# Designing a minibinder for a phage gp6-like head-tail connector protein

The target is a phage gp6-like head-tail connector protein.

Target sequence: MSEDLSSKLLGPIKLHLRVTWESQDSEIKEYIEEGIAYIDGICGESDYSVSGLPRILLKAYCRRAWSGNTSMFEEDYRRQLLRLQHENGVRRLRRKRNE

The site is mostly helical and mixes charged side chains, many of them basic, with hydrophobic ones. The starting binder has 94 residues and cannot be placed on the target with confidence.

Starting sequence: SSKGYIEYLKEQKKELKKLAKKAKKTGELSEEEIDKIEQILYIVQEISPEPEIREYLKENADTFIKNLKKIKKNAKDEEAKNASELIIELIEKL

In silico complex, binder last:
């Protein structure tokens, strides 16, 4: 996880949250970092730098964190998290085969 | 309230039709347009348990799903495709 990545995601995440001020940028970046760590812990390492399911899940996490309650995130997105976990496993197997 | 959310969903039904036509024509959706699809996913996830909202979505499911399937099929952006698929799954489970 790179600070460059969380900085690149800050703008898109702020747009999603409808936040137009800068005074809470560090708080939102913290949620981004927490979300990546949380999702990766369930699903394995994911690529948030490209459009796809990891970004959808990260935005969902940040929306819940911004609202003050992430307790239902995993249950509400369980199917999508399992799908990402499966996709990550398949990608890792393909990478080993091609090395 | 349910009344406000139903008006929101009526607006998004029209917007999804427009986005479906654009996706079919060029495959290109702007970042703002992709965000609109993602917002629908997150809002429907939160509000679909309300009885009036559930009934509206069930009554209009064919229209929503038809346009979301067009976006899923034709949009180049993977977030747009994935968000569209997830909205379809939510509606189909109602």
């Amino acid at each position: 996880m790179s600070e460059d990545l969380s900085s690149k995601l800050l703008g898109p995440i702020k747009l999603h949250l409808r936040v137009t001020w800068e005074s809470q940028d560090s708080e939102i970046k913290e949620y981004i970092e927490e979300g990546i760590a949380y999702i990766d812990g369930i699903c394995g390492e994911s690529d948030y730098s490209v459009s796809g399911l990891p970004r959808i899940l990260l935005k969902a996490y940040c929306r819940r964190a911004w609202s003050g309650n992430t307790s239902m995130f995993e249950e509400d997105y369980r199917r999508q998290l399992l799908r990402l976990q499966h996709e990550n496993g398949v990608r890792r197997l393909r990478r080993k085969r091609n090395e | 309230s349910s009344k406000g959310y139903i008006e929101y969903l009526k607006e998004q039904k029209k917007e999804l039709k427009k986005l479906a036509k654009k996706a079919k024509k060029t495959g290109e959706l702007s970042e703002e347009e992709i965000d609109k699809i993602e917002q629908i996913l997150y809002i429907v996830q939160e509000i679909s348990p309300e009885p009036e909202i559930r009934e509206y979505l069930k009554e209009n499911a064919d229209t929503f799903i038809k346009n979301l399937k067009k976006i899923k099929k034709n949009a180049k952006d993977e977030e747009a495709k994935n968000a569209s698929e997830l909205i379809i799954e939510l509606i189909e489970k109602l």

Structures and outcomes alike are computed, not measured in a laboratory. Each variant is made from, and compared with, the best design so far, called the reference. All mutations are in the binder, and target residues are marked as such.

## 1. Glu79→Tyr

Problem: Is Glu79→Tyr, in helix 4, a predicted improvement?

Solution: No, it is a step backward. An aromatic ring replaces an acid, but neither design docks reliably, so contacts cannot explain the result.

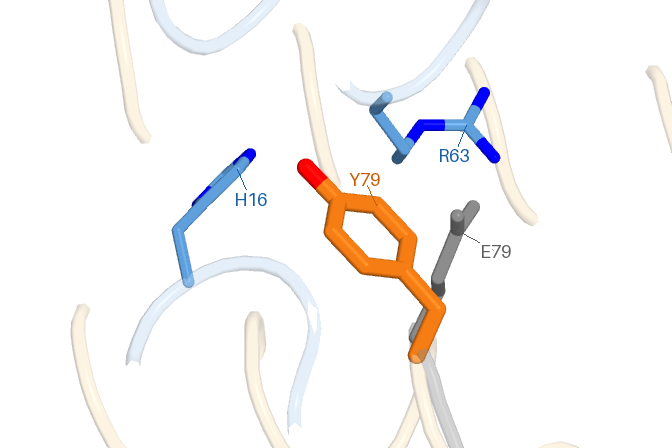
Glu79→Tyr near target His16 and Arg63, with the old binder laid onto the new pose (old side chain gray, new orange, target residues blue). Only one of the repeated predictions is pictured each time, with dashes for its possible hydrogen bonds; the description keeps to bonds found in a majority of the models.

## 2. Asp35→Ser and Glu38→Pro

Problem: How does this helix 2 pair compare with the reference in predicted affinity?

Solution: It falls short, and its placement stays uncertain. Proline may disturb the helix, but the two mutations cannot be judged separately.

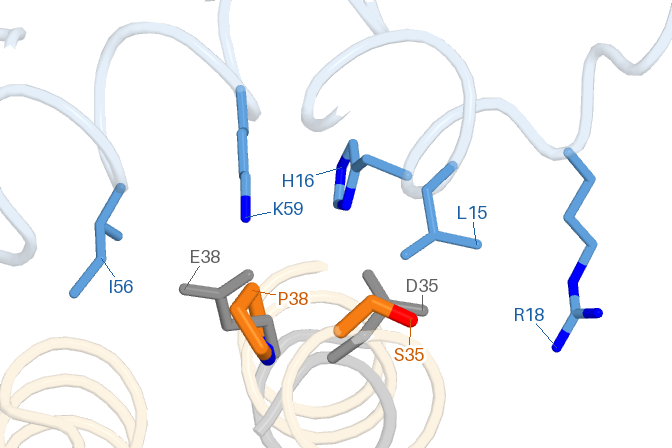
Asp35→Ser and Glu38→Pro with target His16, Arg18 and Lys59.

## 3. Glu46→Gln

Problem: Does Glu46→Gln compromise binding?

Solution: Yes, predicted binding suffers. Helix 2 keeps the side chain's size and loses its charge, with no dependable pose to interpret.

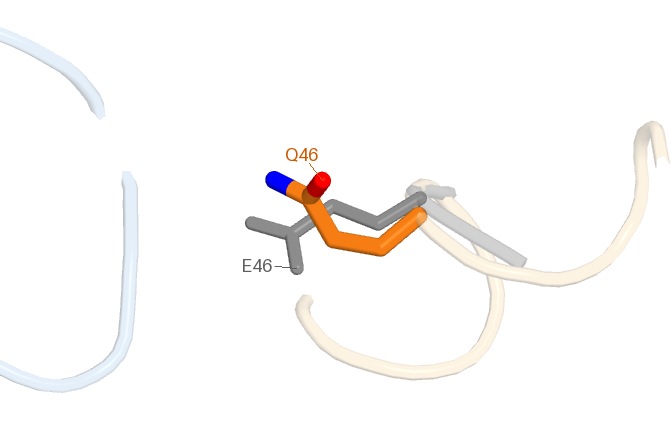
Glu46→Gln, old binder overlaid on the new pose, with no target residue nearby.

## 4. Tyr42→Met

Problem: Does Tyr42→Met make the binder less sticky toward the target?

Solution: Yes, it is modelled as less sticky. A flexible hydrophobic chain replaces a ring in helix 2, and docking remains unresolved.

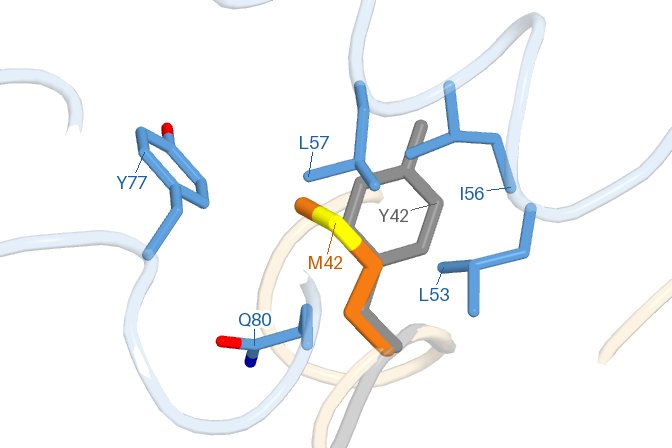
Tyr42→Met near target Leu53, Ile56 and Tyr77, old binder overlaid on the new pose.

## 5. Asp77→Asn

Problem: Does the Asp77→Asn variant bind more tightly?

Solution: No, it is predicted to bind less tightly. A loop acid becomes an amide, and neither has trustworthy contacts.

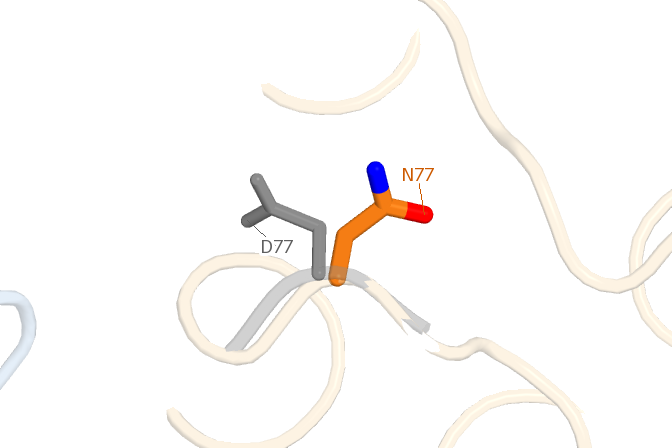
Asp77→Asn, old binder overlaid on the new pose, with no target residue nearby.

## 6. Tyr42→Ser

Problem: Is Tyr42→Ser neutral for binding?

Solution: No, the computed effect is detrimental. Serine favors helices less than tyrosine does, but no reliable complex shows whether that matters.

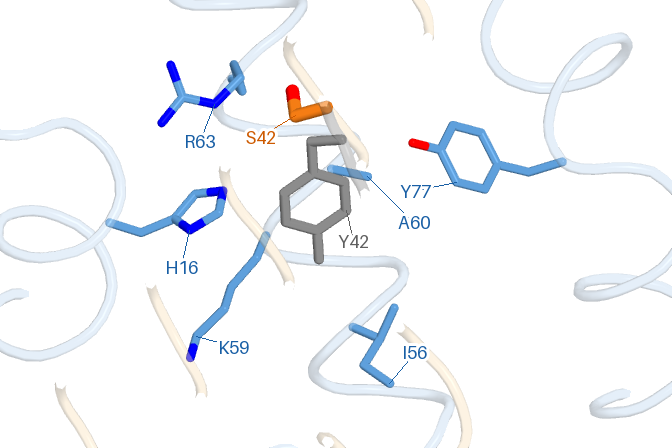
Tyr42→Ser with target His16, Ile56 and Arg63.

## 7. Glu85→Lys

Problem: Does Glu85→Lys improve on the reference?

Solution: No, it is a predicted setback. This charge reversal in helix 4 leaves the binder's position unsettled.

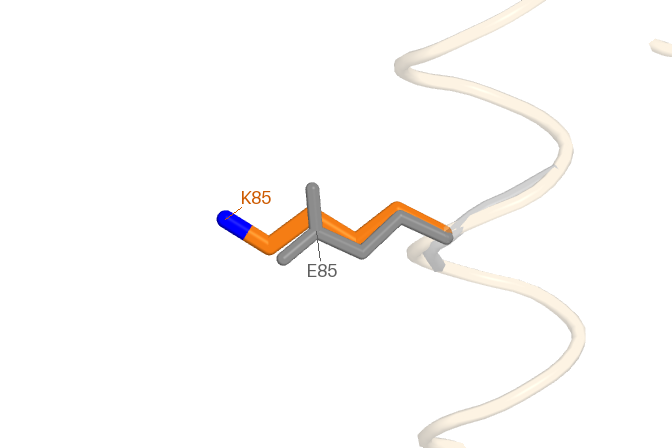
Glu85→Lys, old binder overlaid on the new pose, with no target residue nearby.

## 8. Leu41→Val

Problem: How does Leu41→Val compare in expected affinity?

Solution: It trails the reference. Valine is smaller and less suited to helix 2, a possible cause that the uncertain docking cannot confirm.

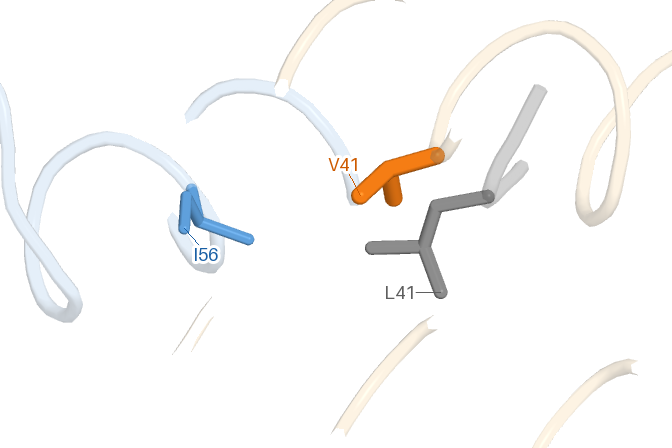
Leu41→Val with target Ile56.

## 9. Glu89→Lys

Problem: Does Glu89→Lys impair binding?

Solution: Yes, according to the prediction. A positive charge on helix 4 might suit a basic site poorly, though no firm contacts support this.

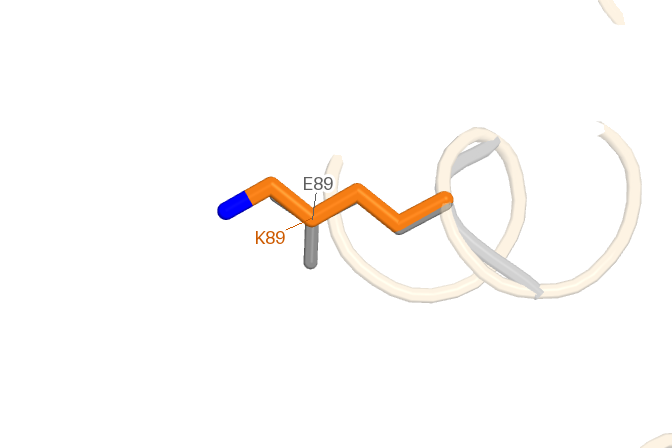
Glu89→Lys, old binder overlaid on the new pose, with no target residue nearby.

## 10. Glu79→Arg

Problem: Does Glu79→Arg loosen the binder's hold?

Solution: Yes, the modelled hold is weaker. Like tyrosine, arginine removes this position's negative charge and yields no convincing pose.

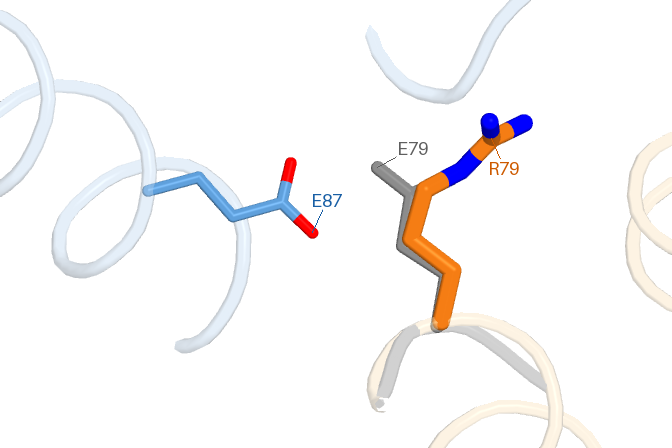
Glu79→Arg near target Glu87, old binder overlaid on the new pose.

## 11. Leu86→Phe

Problem: Does the Leu86→Phe variant bind more tightly?

Solution: Yes, it is predicted to bind far more tightly, and it becomes the reference. The binder now docks confidently, with Phe86 of helix 4 resting against target Leu53, Gln80 and Arg83. The broad ring probably covers that leucine and the nonpolar stems of the other two better than Leu86 could, anchoring the binder.

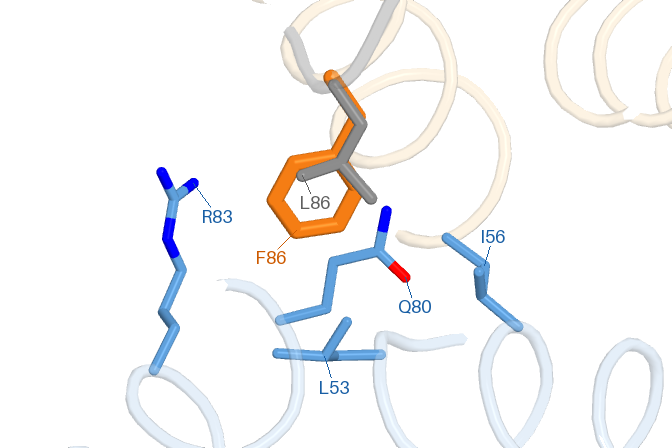
Leu86→Phe with target Leu53, Ile56, Gln80 and Arg83.

## 12. Ala75→Ser

Problem: Is Ala75→Ser a neutral change?

Solution: No, it is predicted to be harmful. Neither loop residue touches the target consistently. Elsewhere, binder Tyr42 gains contacts with target His16 and Ile56, while binder Asp35, Glu38 and Gln39 lose packing against target Leu15, Lys59 and Arg18, respectively. The effect may therefore be indirect.

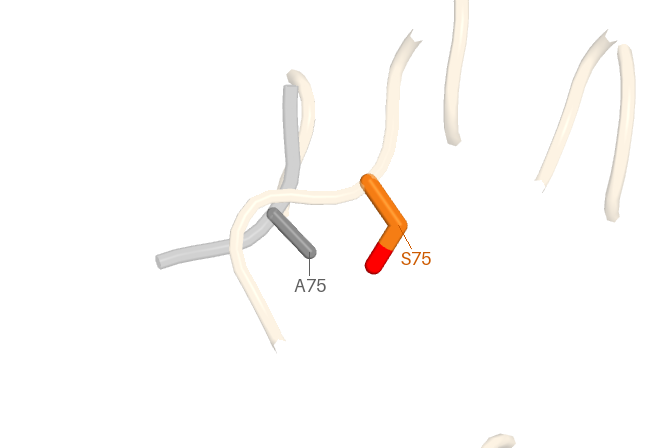
Ala75→Ser, with no target residue nearby.

## 13. Tyr42→Phe and Glu79→Asn

Problem: Are these mutations together an improvement?

Solution: No, predicted binding declines. Tyr42 lies against target Arg63, and Phe42 also reaches target His16, Ile56, Lys59, Ala60 and Tyr77. Asn79 adds hydrogen bonds to target Ser51 and Gly52 but lacks Glu79's salt bridge to target Lys59. Helix 2 also loses packing on target Leu15 and Arg18. The new contacts apparently fail to repay the losses, though neither mutation can be blamed alone.

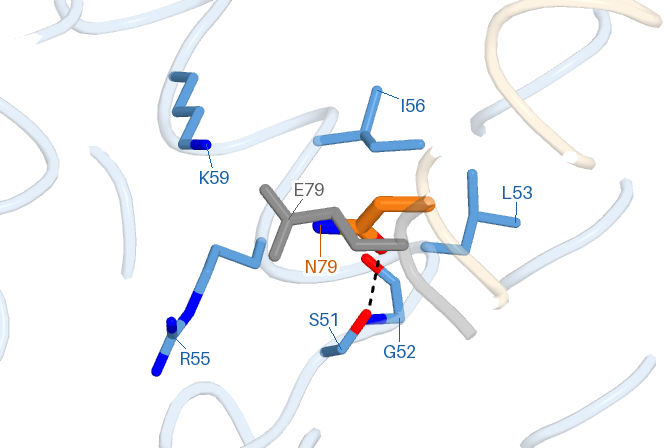
Glu79→Asn with target Ser51, Gly52, Ile56 and Lys59.

## 14. Gln39→Thr and Glu46→Met

Problem: How does this helix 2 pair compare in predicted affinity?

Solution: It falls far short. Gln39 hydrogen-bonds to the backbone of target His16 and leans on target Arg18, whereas the shorter threonine only grazes that histidine. Glu46 forms a salt bridge with target Arg64 and a hydrogen bond to target Tyr77, while methionine finds no lasting partner. Either polar loss could be responsible.

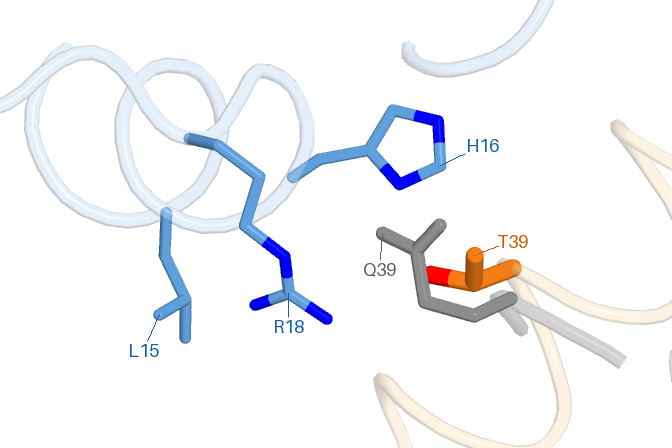
Gln39→Thr with target Leu15, His16 and Arg18.

## 15. Glu79→Asp

Problem: Does Glu79→Asp compromise binding?

Solution: Yes, predicted binding drops sharply. Aspartate hydrogen-bonds to target Ser51 and Gly52 but gives up the salt bridge to target Lys59 and the packing on target Arg55. Helix 2 contacts shift too, with binder Glu46 losing its hydrogen bond to target Tyr77. Since the charge is unchanged, glutamate's extra reach seems to matter.

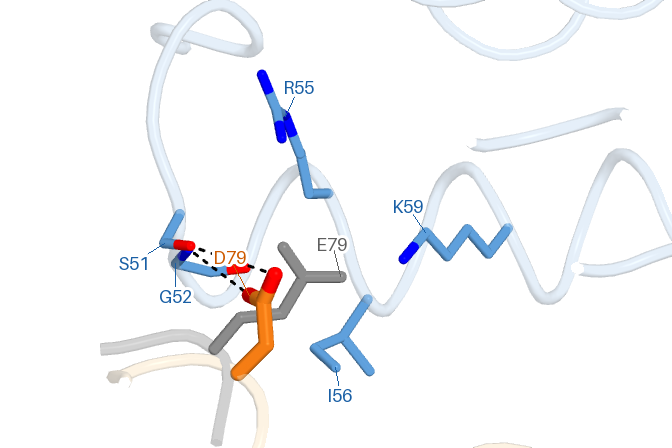
Glu79→Asp with target Ser51, Gly52, Arg55 and Lys59.

## 16. Asp35→Glu and Glu38→Lys

Problem: Do these mutations make the binder less sticky?

Solution: Yes, far less sticky in the prediction, and docking becomes uncertain. In the reference, Asp35 contacts target Leu15 and His16 and pairs with target Arg18, while Glu38 pairs with target Lys59. Lys38 may repel that lysine, although lengthening residue 35 could also contribute.

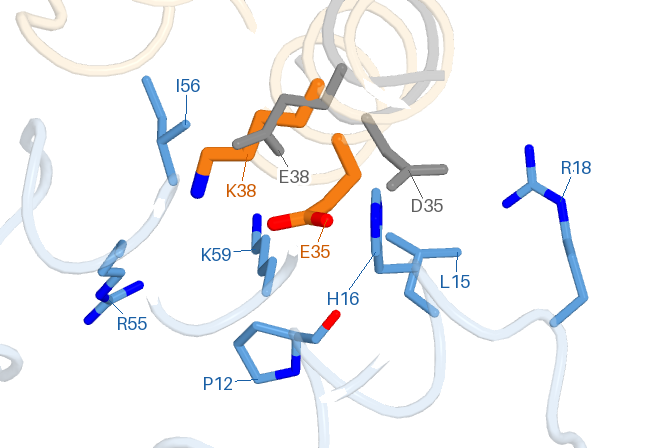
Asp35→Glu and Glu38→Lys laid onto the earlier pose, near target Leu15, His16, Arg18 and Lys59.

## 17. Ala23→Val and Ile47→Lys

Problem: Does this double variant bind more tightly?

Solution: Yes, predicted binding is tighter, and both mutations join the reference. Position 23 in helix 1 gains bulk and position 47 in helix 2 gains charge. Neither steadily touches the target before or after, so contacts do not explain the gain, and neither mutation earns sole credit.

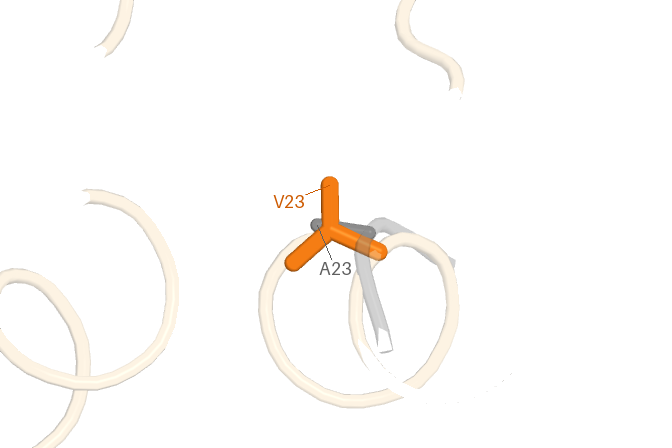
Ala23→Val, with no target residue nearby.

## 18. Gln45→Glu

Problem: Is Gln45→Glu neutral for binding?

Solution: No, the computed effect is severely detrimental, and the binder no longer docks reliably. Gln45, in helix 2, rests on target Tyr77 and hydrogen-bonds to the backbone of target Asp76. Glutamate lacks the amide's hydrogen-bond donor and brings a charge that the nearby aspartate may repel.

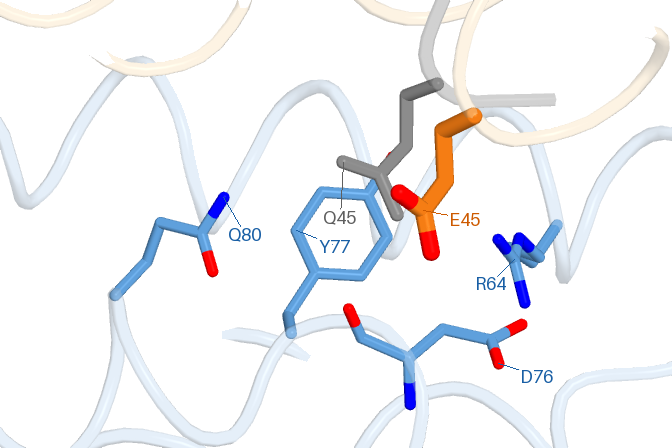
Gln45→Glu with target Arg64, Asp76, Tyr77 and Gln80.

## 19. Ala75→Ser

Problem: Is Ala75→Ser an improvement on the present reference?

Solution: Yes, it is a predicted improvement and is kept. The loop position still has no steady target partner, so contacts offer no explanation. The same mutation loses in variant 12, before Val23 and Lys47 are present, which suggests that its effect depends on the rest of the sequence.

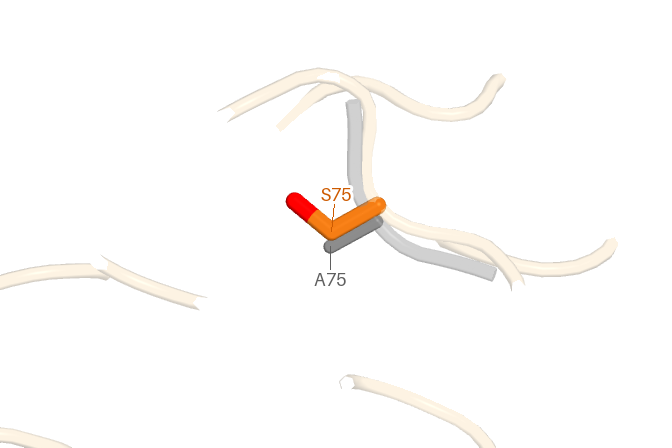
Ala75→Ser, with no target residue nearby.

## The best design

The best design carries Ala23→Val, Ile47→Lys, Ala75→Ser and Leu86→Phe. It has a confident modelled interface and is predicted to bind far better than the start.

Final sequence: SSKGYIEYLKEQKKELKKLAKKVKKTGELSEEEIDKIEQILYIVQEKSPEPEIREYLKENADTFIKNLKKIKKNSKDEEAKNASEFIIELIEKL

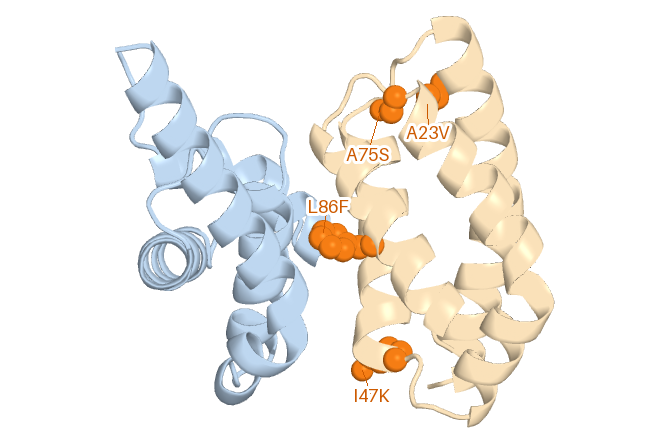
The whole final complex, target pale blue and binder pale orange, with side chains that differ from the start as orange spheres.

## What this target wants from a binder

The predictions favor an aromatic anchor supported by acids and amides on helices 2 and 4. Phe86, against target Leu53, Gln80 and Arg83, gives the clearest single gain. Position 79 does best with glutamate, long enough to reach target Lys59, and position 45 with a neutral amide beside target Asp76.

The favored design also keeps Asp35, Glu38 and Glu46 opposite target Arg18, Lys59 and Arg64, Gln39 hydrogen-bonded to target His16, and Tyr42 against target Arg63. In the docked binder these are changed only in pairs, so their individual importance is less certain. Binder Glu85 and Glu89 add salt bridges to target Arg83 and Arg79.

The predictions argue against removing or reversing these negative charges, shortening Glu79, or placing an acid at position 45. Even on this basic site, they favor an acid only where it can reach a positive partner.